Designing a minibinder against a Flavobacteriaceae MscS domain protein

The target was a mechanosensitive ion channel MscS C-terminal domain-containing protein from Flavobacteriaceae, modelled with this sequence: MIVIPNAIINKEKVTNYDLDEKKICQWIEIGISYDSDIDLAKHIMREECEAHPTILDNRSYKDINNGVPLVLVRVINLGDSSVTIRAWAWALNYTSAFVMKCELNESIKKRFDKEGIEIPFPHRTLVFKKNQLNQLTKGDMSI

The starting design was a minibinder of 78 residues: GEEELERLAEKVMKDVRENVKQGAKNIIVYELEDISGEEYVIIVLEFPDSKPRLIMSKKLYKKVEKEVEKIVEEVKKQ

Backbone model:
């Protein structure tokens, strides 16, 4: 007899108090290093978003005929440490939009790691003053 | 109306406190805007194995904001 513990994990529970259920365009934003291949990063983000099981195709017939992609991906900012890329991912409602955002952040991160796209940390410059280093070395040896 | 908003605010706070009582390790508040400019809020209650999410309008969140912020600080001190 196999007994499953009573500690059942209630993953992904969502409670919506007062928002009308409507289609939502979820922003997926990720910063990449300036040295990264922007075109490759945009391609990966679009592929991951378009492959997500809950992605909603919210294009009009006119948009489709004009070749508008299902998921738009653009560089939206050139920041101090990173290039910010945003994907516009439509979902059926607020619940699926937020879950999709979380899943896409994870899958895109994993694919960036595999493909060599760097997500930078904030830059920190460690500066050692010459006299500080000399004082540490002199103190240690003078004993 | 205002009466319904007060009722929902009480329900939100009950749900937040229950999750903290059950051992949520962290509380993260996301203030978001959809493409039409409508503001909304998601509160994420982090457990080791799950992340329950509370979704509400900005108007409703404003009713509970100060109390939620106090609870966020209390959980951080743990």

The site on the target included a strand from Glu12 to Asn16, a loop carrying Tyr17 and Lys22, and strand residues Ile24 to Trp27 and Trp88. A helix contributed Tyr94, Phe98 and Lys101. Nothing was measured in a laboratory: every structure was predicted, and every outcome was judged from the computed interface.

The starting design could not be placed reliably on the target. The first variant changed lysine 51 to arginine, proline 52 to valine and leucine 54 to methionine, all in the binder's third strand, and ranked about the same. Valine generally suits a strand better than proline, but the placement stayed uncertain and the swaps were dropped.

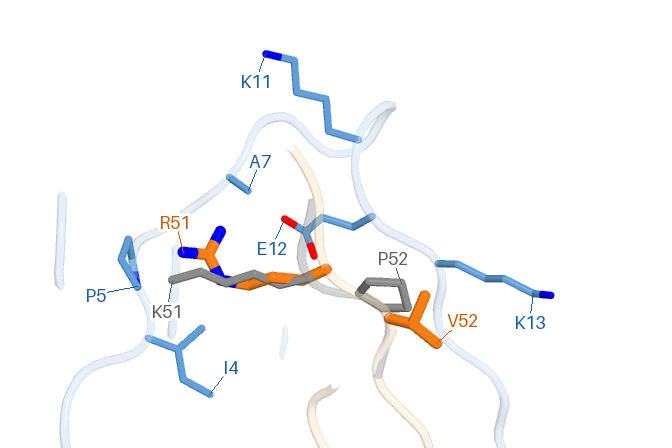
Lysine 51 to arginine and proline 52 to valine are overlaid near target Lys11, Glu12 and Lys13, with old side chains gray, new ones orange and target residues blue. Only one of the repeated predictions is pictured each time, with dashes for its possible hydrogen bonds; some don't hold up in repeat predictions, and the text doesn't count them.

Changing leucine 8 to threonine in the first helix and aspartate 49 to asparagine in a loop was predicted to be neutral. Neither version had a dependable pose from which to read contacts, and the starting design stayed.

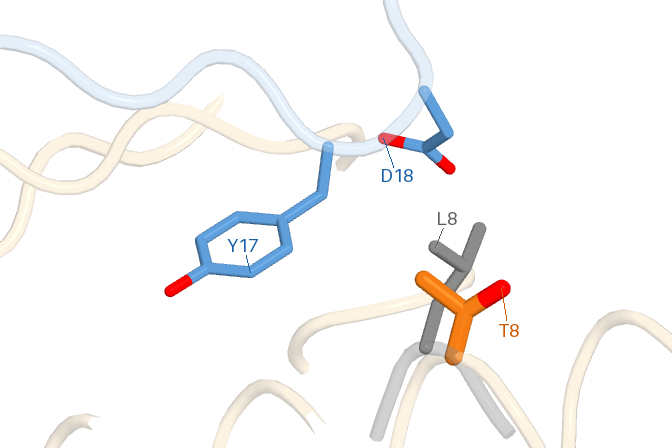
Leucine 8 to threonine is shown with target Tyr17 and Asp18.

Serine 50 to glutamate, in the third strand, left the ranking essentially unchanged. The added negative charge did not settle the binder's position and was not kept.

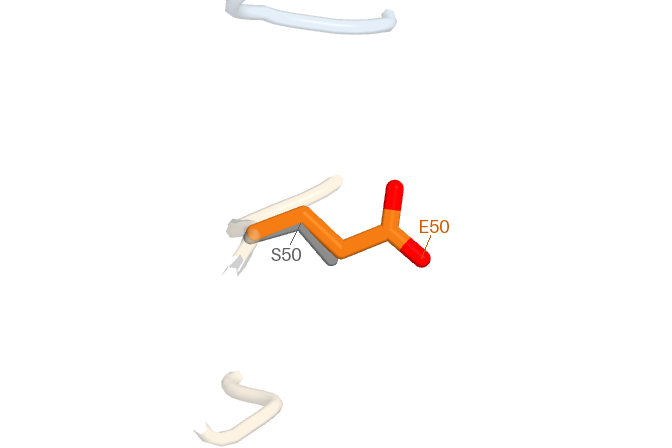
Serine 50 to glutamate is overlaid, with no target residue near enough to draw.

Aspartate 49 to glutamate was computed to make little difference. It lengthened the loop side chain while preserving its charge, left the docking unresolved, and was set aside.

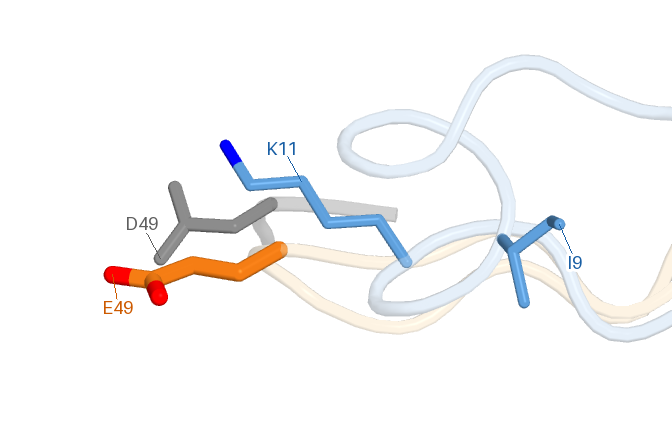
Aspartate 49 to glutamate appears beside target Ile9 and Lys11.

A variant combining glutamate 38 to serine, leucine 54 to arginine and serine 57 to proline ranked lower than the start. These positions lay in the second strand, the third strand and a loop, respectively. Proline removes a backbone hydrogen bond donor, but there were no trustworthy contacts to explain the decline.

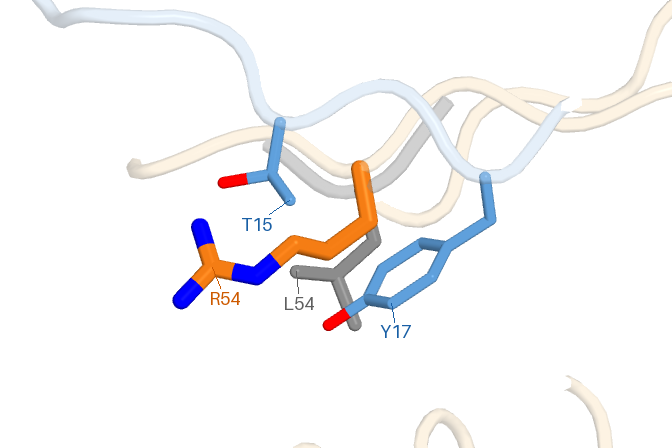
Leucine 54 to arginine is overlaid near target Thr15 and Tyr17.

Isoleucine 42 to valine, arginine 53 to asparagine and serine 57 to isoleucine were together computed to be unfavorable. They shortened side chains in the second and third strands and made the loop more hydrophobic. With the pose still uncertain, the cause was unclear.

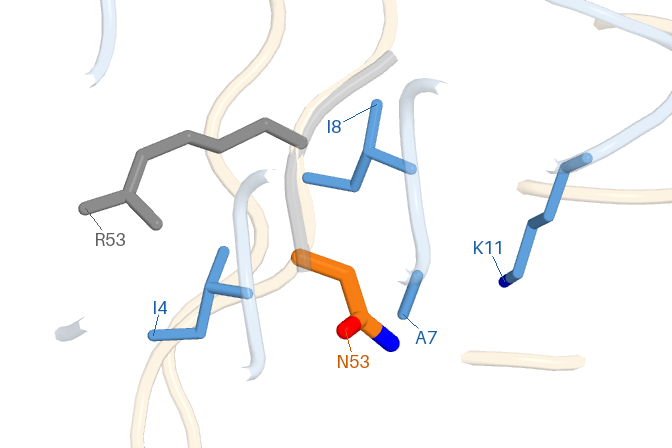
Arginine 53 to asparagine is overlaid near target Ile4, Ala7, Ile8 and Lys11.

With serine 50 to glutamine, arginine 53 to methionine and leucine 60 to arginine, the design ranked lower. In effect, a positive charge moved from the third strand to the second helix, and again no reliable placement emerged.

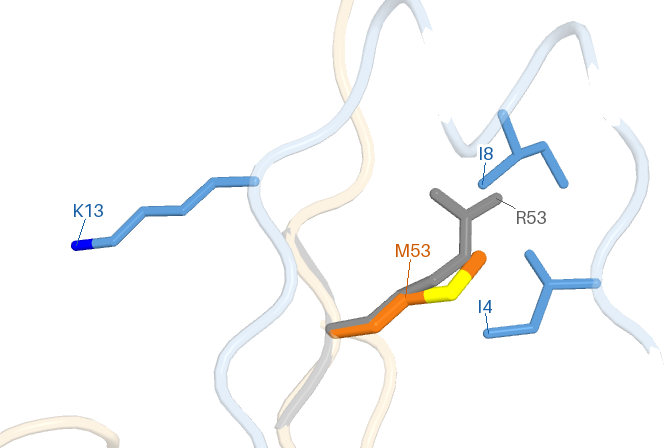
Arginine 53 to methionine is overlaid near target Ile4, Ile8 and Lys13.

Leucine 8 to phenylalanine, aspartate 34 to methionine and leucine 60 to phenylalanine were predicted to be damaging as a set. Extra hydrophobic bulk on both helices and the first strand did not define a pose, and the starting sequence remained the best design so far.

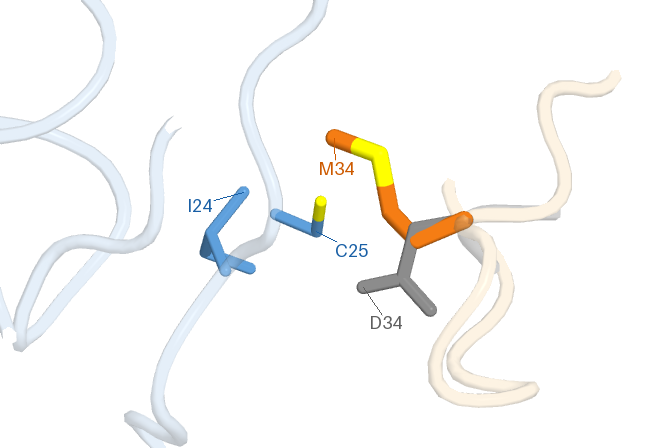
Aspartate 34 to methionine is overlaid near target Ile24 and Cys25.

Arginine 53 to tyrosine, alone, was predicted to be advantageous. The binder now took a well-defined position, with Tyr53 resting against target Glu12, Val14 and Phe98 and its backbone hydrogen bonded to the backbones of target Lys13 and Thr15. The third strand thus paired with a target strand. An aromatic ring plausibly fitted the Val14 and Phe98 surface better than a flexible, charged arginine. Asparagine and methionine had also removed the charge without settling the pose, although both came with other swaps. Tyr53 was carried forward.

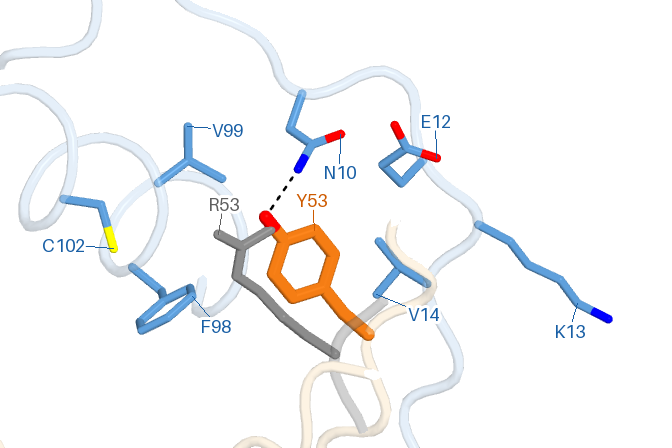
Arginine 53 to tyrosine is shown among target Glu12, Lys13, Val14 and Phe98.

On this new background, lysine 11 to asparagine in the binder's first helix was predicted to be tolerated, ranking about the same. The long lysine had lain against target Tyr17, whereas asparagine only grazed the ring. That contact apparently mattered little, and the lysine was retained.

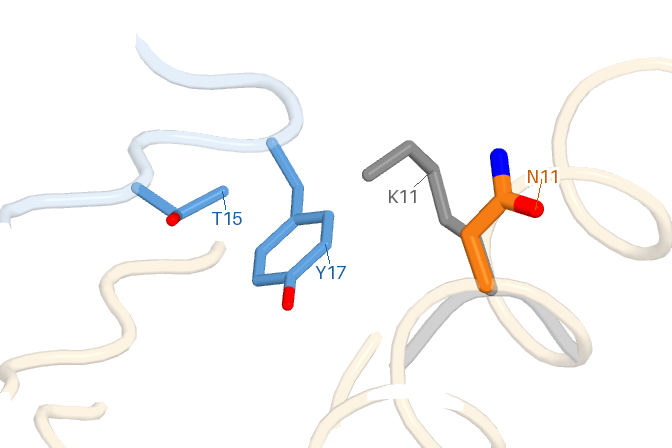
Binder lysine 11 to asparagine appears with target Thr15 and Tyr17.

When aspartate 34 to alanine and isoleucine 35 to glutamate were made in the first strand, the modelled interface improved greatly. Ala34 touched target Ile24, as the aspartate had. Ile35 had rested against target Cys25, Trp88 and Trp90. Glu35 gave up Trp90 but kept the others, adding a backbone hydrogen bond with Cys25 and hydrogen bonds to target Trp27 and Trp88. A tryptophan ring carries an NH donor, which a carboxylate can satisfy and an isoleucine side chain cannot.

Nearby, binder Leu32 gained contact with target Lys101, and binder Glu33 engaged target Gln26 and Trp27, while binder Ile55 lost touch with target Tyr94. The new bonds suggested a role for the glutamate, but this variant alone could not divide the credit. Both swaps entered the best design so far.

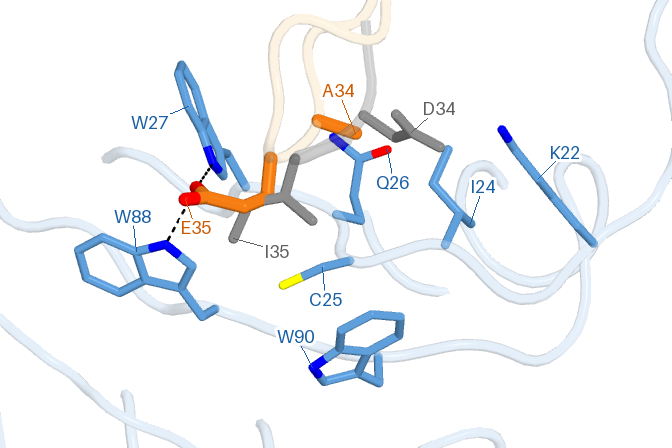
Isoleucine 35 to glutamate and aspartate 34 to alanine are shown with target Ile24, Cys25, Trp27, Trp88 and Trp90.

Tyrosine 30 to glutamine with glutamate 35 to alanine ranked far lower. In the first strand, Tyr30 had leaned on target Phe98, which glutamine scarcely reached. Ala35 kept the backbone bond and packing with target Cys25 but lost the tryptophans. Either loss could have contributed.

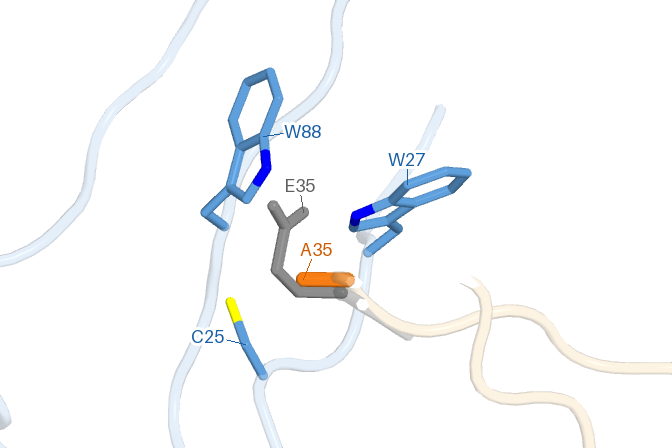
Glutamate 35 to alanine is shown beside target Cys25, Trp27 and Trp88.

Leucine 32 to asparagine, also in the first strand, was computed to be unfavorable. Leucine had contacted target Phe98 and Lys101. Asparagine stayed against Lys101 and even hydrogen bonded to it, but lost Phe98, as did binder Val44. The new polar bond seemed a poor exchange for hydrophobic cover of that ring.

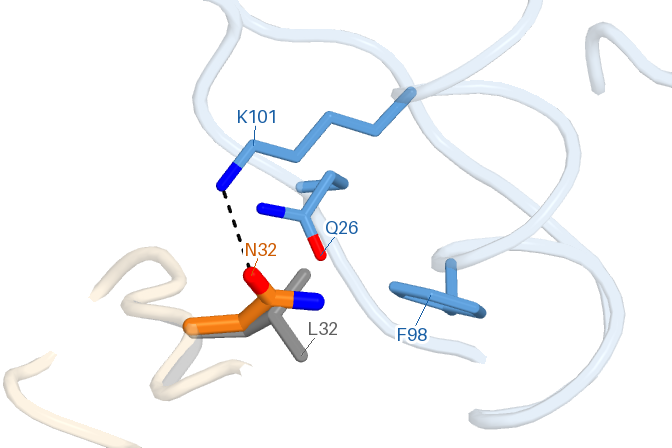
Leucine 32 to asparagine appears with target Gln26, Phe98 and Lys101.

With leucine 32 to alanine, glutamate 65 to leucine and glutamate 69 to aspartate, the modelled interface deteriorated sharply. Ala32 reached neither target Phe98 nor Lys101, and new packing of binder Glu35 against target Trp27 did not compensate. Positions 65 and 69, in the second helix, had no consistent target contact before or after. Losing Leu32 was the likeliest cause, although the helix swaps might have affected the binder's fold.

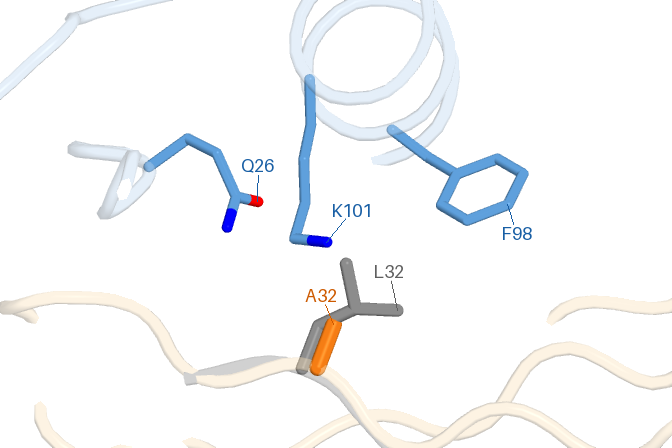
Leucine 32 to alanine is shown near target Gln26, Phe98 and Lys101.

Serine 36 to glutamate, glutamate 38 to arginine and proline 52 to phenylalanine together ranked higher. Loop position 36 made no lasting target contact in either form. In the second strand, Glu38 had formed a salt bridge with target Lys22. Arg38 instead hydrogen bonded to the backbones of target Lys22 and Lys23 and lay along Lys22 and Ile24, while preserving a hydrogen bond to target Tyr94. Arginine's reach and donor groups generally suit the exposed carbonyls of a loop.

In the third strand, Pro52 had only brushed target Glu12 and Lys13, whereas Phe52 settled against Lys13. Binder Lys51 traded a backbone bond to target Glu12 for one with target Lys11, which binder Ser50 now touched, and binder Asp15 gained packing with target Tyr17. No single swap could be credited, and all three were carried forward.

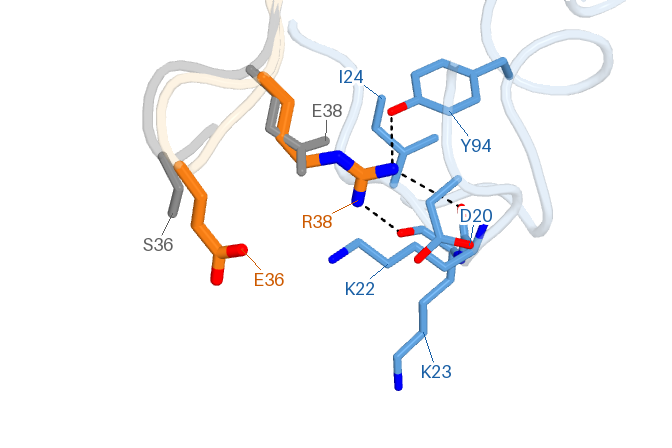
Glutamate 38 to arginine and serine 36 to glutamate are shown with target Asp20, Lys22, Lys23, Ile24 and Tyr94.

Glutamate 35 to aspartate with tyrosine 53 to phenylalanine was predicted to be damaging. The shorter Asp35 still hydrogen bonded to target Trp27 and Trp88 but no longer packed against Trp27. Phe53 kept the ring contacts and strand pairing but, lacking a hydroxyl, lost the hydrogen bond that Tyr53 now made to target Glu12. Other contacts shifted too: binder Arg38 gained a salt bridge with target Asp20, while binder Ile55 lost target Asn16. Side chain length, the hydroxyl or both may have mattered.

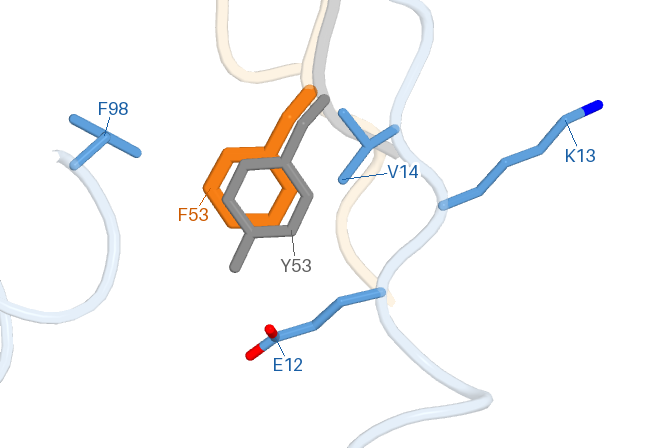
Tyrosine 53 to phenylalanine appears among target Glu12, Lys13, Val14 and Phe98.

Glutamate 35 to isoleucine, restoring the starting residue, was computed to be strongly unfavorable. The backbone bond and packing with target Cys25 survived, but the contacts with target Trp27 and Trp88 disappeared. Binder Asp15, Arg38 and Lys51 also lost contacts. Because Ala34 stayed in place, this variant isolated the value of Glu35, and it suggested that these tryptophans were better served by a hydrogen bond acceptor than by a hydrophobic neighbor.

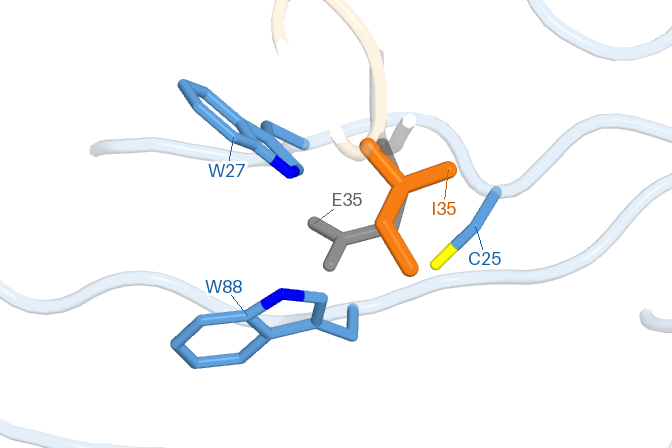
Glutamate 35 to isoleucine is shown with target Cys25, Trp27 and Trp88.

A variant with aspartate 49 to serine, isoleucine 55 to valine and leucine 60 to lysine ranked much lower. Ser49 lost a faint contact with target Lys11. In the third strand, Val55 preserved backbone pairing with target Thr15 and Tyr17 but no longer reached target Val14 or Thr95. Lys60 gave up leucine's packing against target Tyr17, while gaining a hydrogen bond to its backbone and a salt bridge with target Asp18. Farther away, binder Glu35 lost its hydrogen bonds to the target tryptophans. The added polar contacts apparently could not offset these losses, though no one swap could be blamed.

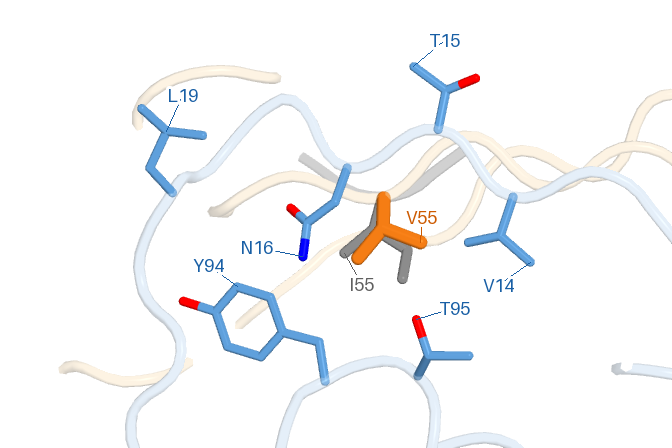
Isoleucine 55 to valine appears near target Val14, Asn16, Tyr94 and Thr95.

After glycine 1 to serine, glutamate 35 to glycine and phenylalanine 52 to glutamate, the modelled interface deteriorated. Position 1 had no persistent target contact either way, and Glu52 still lay against target Lys13. Gly35 retained only the backbone bond with target Cys25, and binder Arg38 and Ile55 lost some packing. Removing the glutamate side chain probably contributed, but the contacts did not explain why the decline was smaller than with isoleucine at 35.

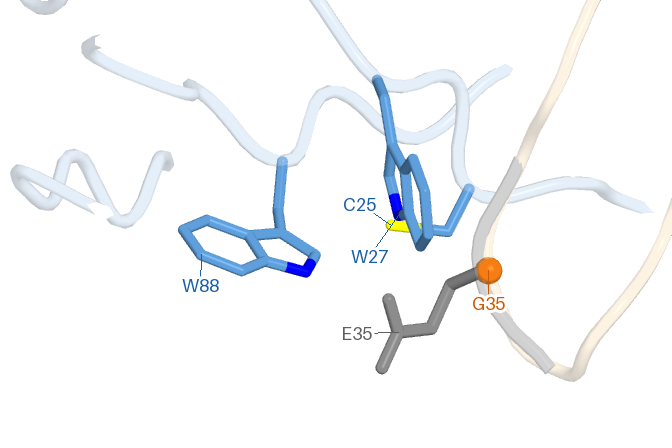
Glutamate 35 to glycine is shown beside target Cys25, Trp27 and Trp88.

The best design overall carried Ala34, Glu35, Glu36, Arg38, Phe52 and Tyr53. It ranked far higher than the start and had a confidently predicted interface.

Its sequence was: GEEELERLAEKVMKDVRENVKQGAKNIIVYELEAEEGREYVIIVLEFPDSKFYLIMSKKLYKKVEKEVEKIVEEVKKQ

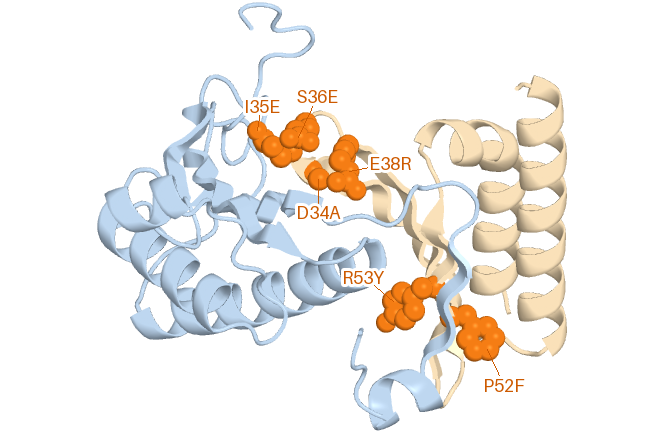
The whole final complex is shown with the target pale blue, the binder pale orange and the side chains that differ from the start as orange spheres.

Against this target, the predictions favored a binder that paired backbone with backbone in two places: binder Lys51, Tyr53 and Ile55 along target Lys11 to Tyr17, and binder Glu35 against target Cys25. Side chains then distinguished the designs. Single swaps supported tyrosine at 53, with its ring against target Val14 and Phe98; glutamate at 35, accepting hydrogen bonds from target Trp27 and Trp88; and hydrophobic leucine at 32, which covered Phe98 alongside binder Tyr30, Ile42 and Val44. Evidence from grouped swaps was less direct, but was consistent with an aromatic ring at 30, arginine at 38 reaching the target loop's backbone, phenylalanine at 52 against target Lys13, isoleucine at 55 between the target's strand and helix, and leucine at 60 against target Tyr17.

The predictions disfavored variants that shortened Glu35 or made it hydrophobic, and those that put smaller or polar residues where the binder covered target Phe98. Intact backbone pairing did not rescue such designs, and a new hydrogen bond or salt bridge did not make up for lost packing.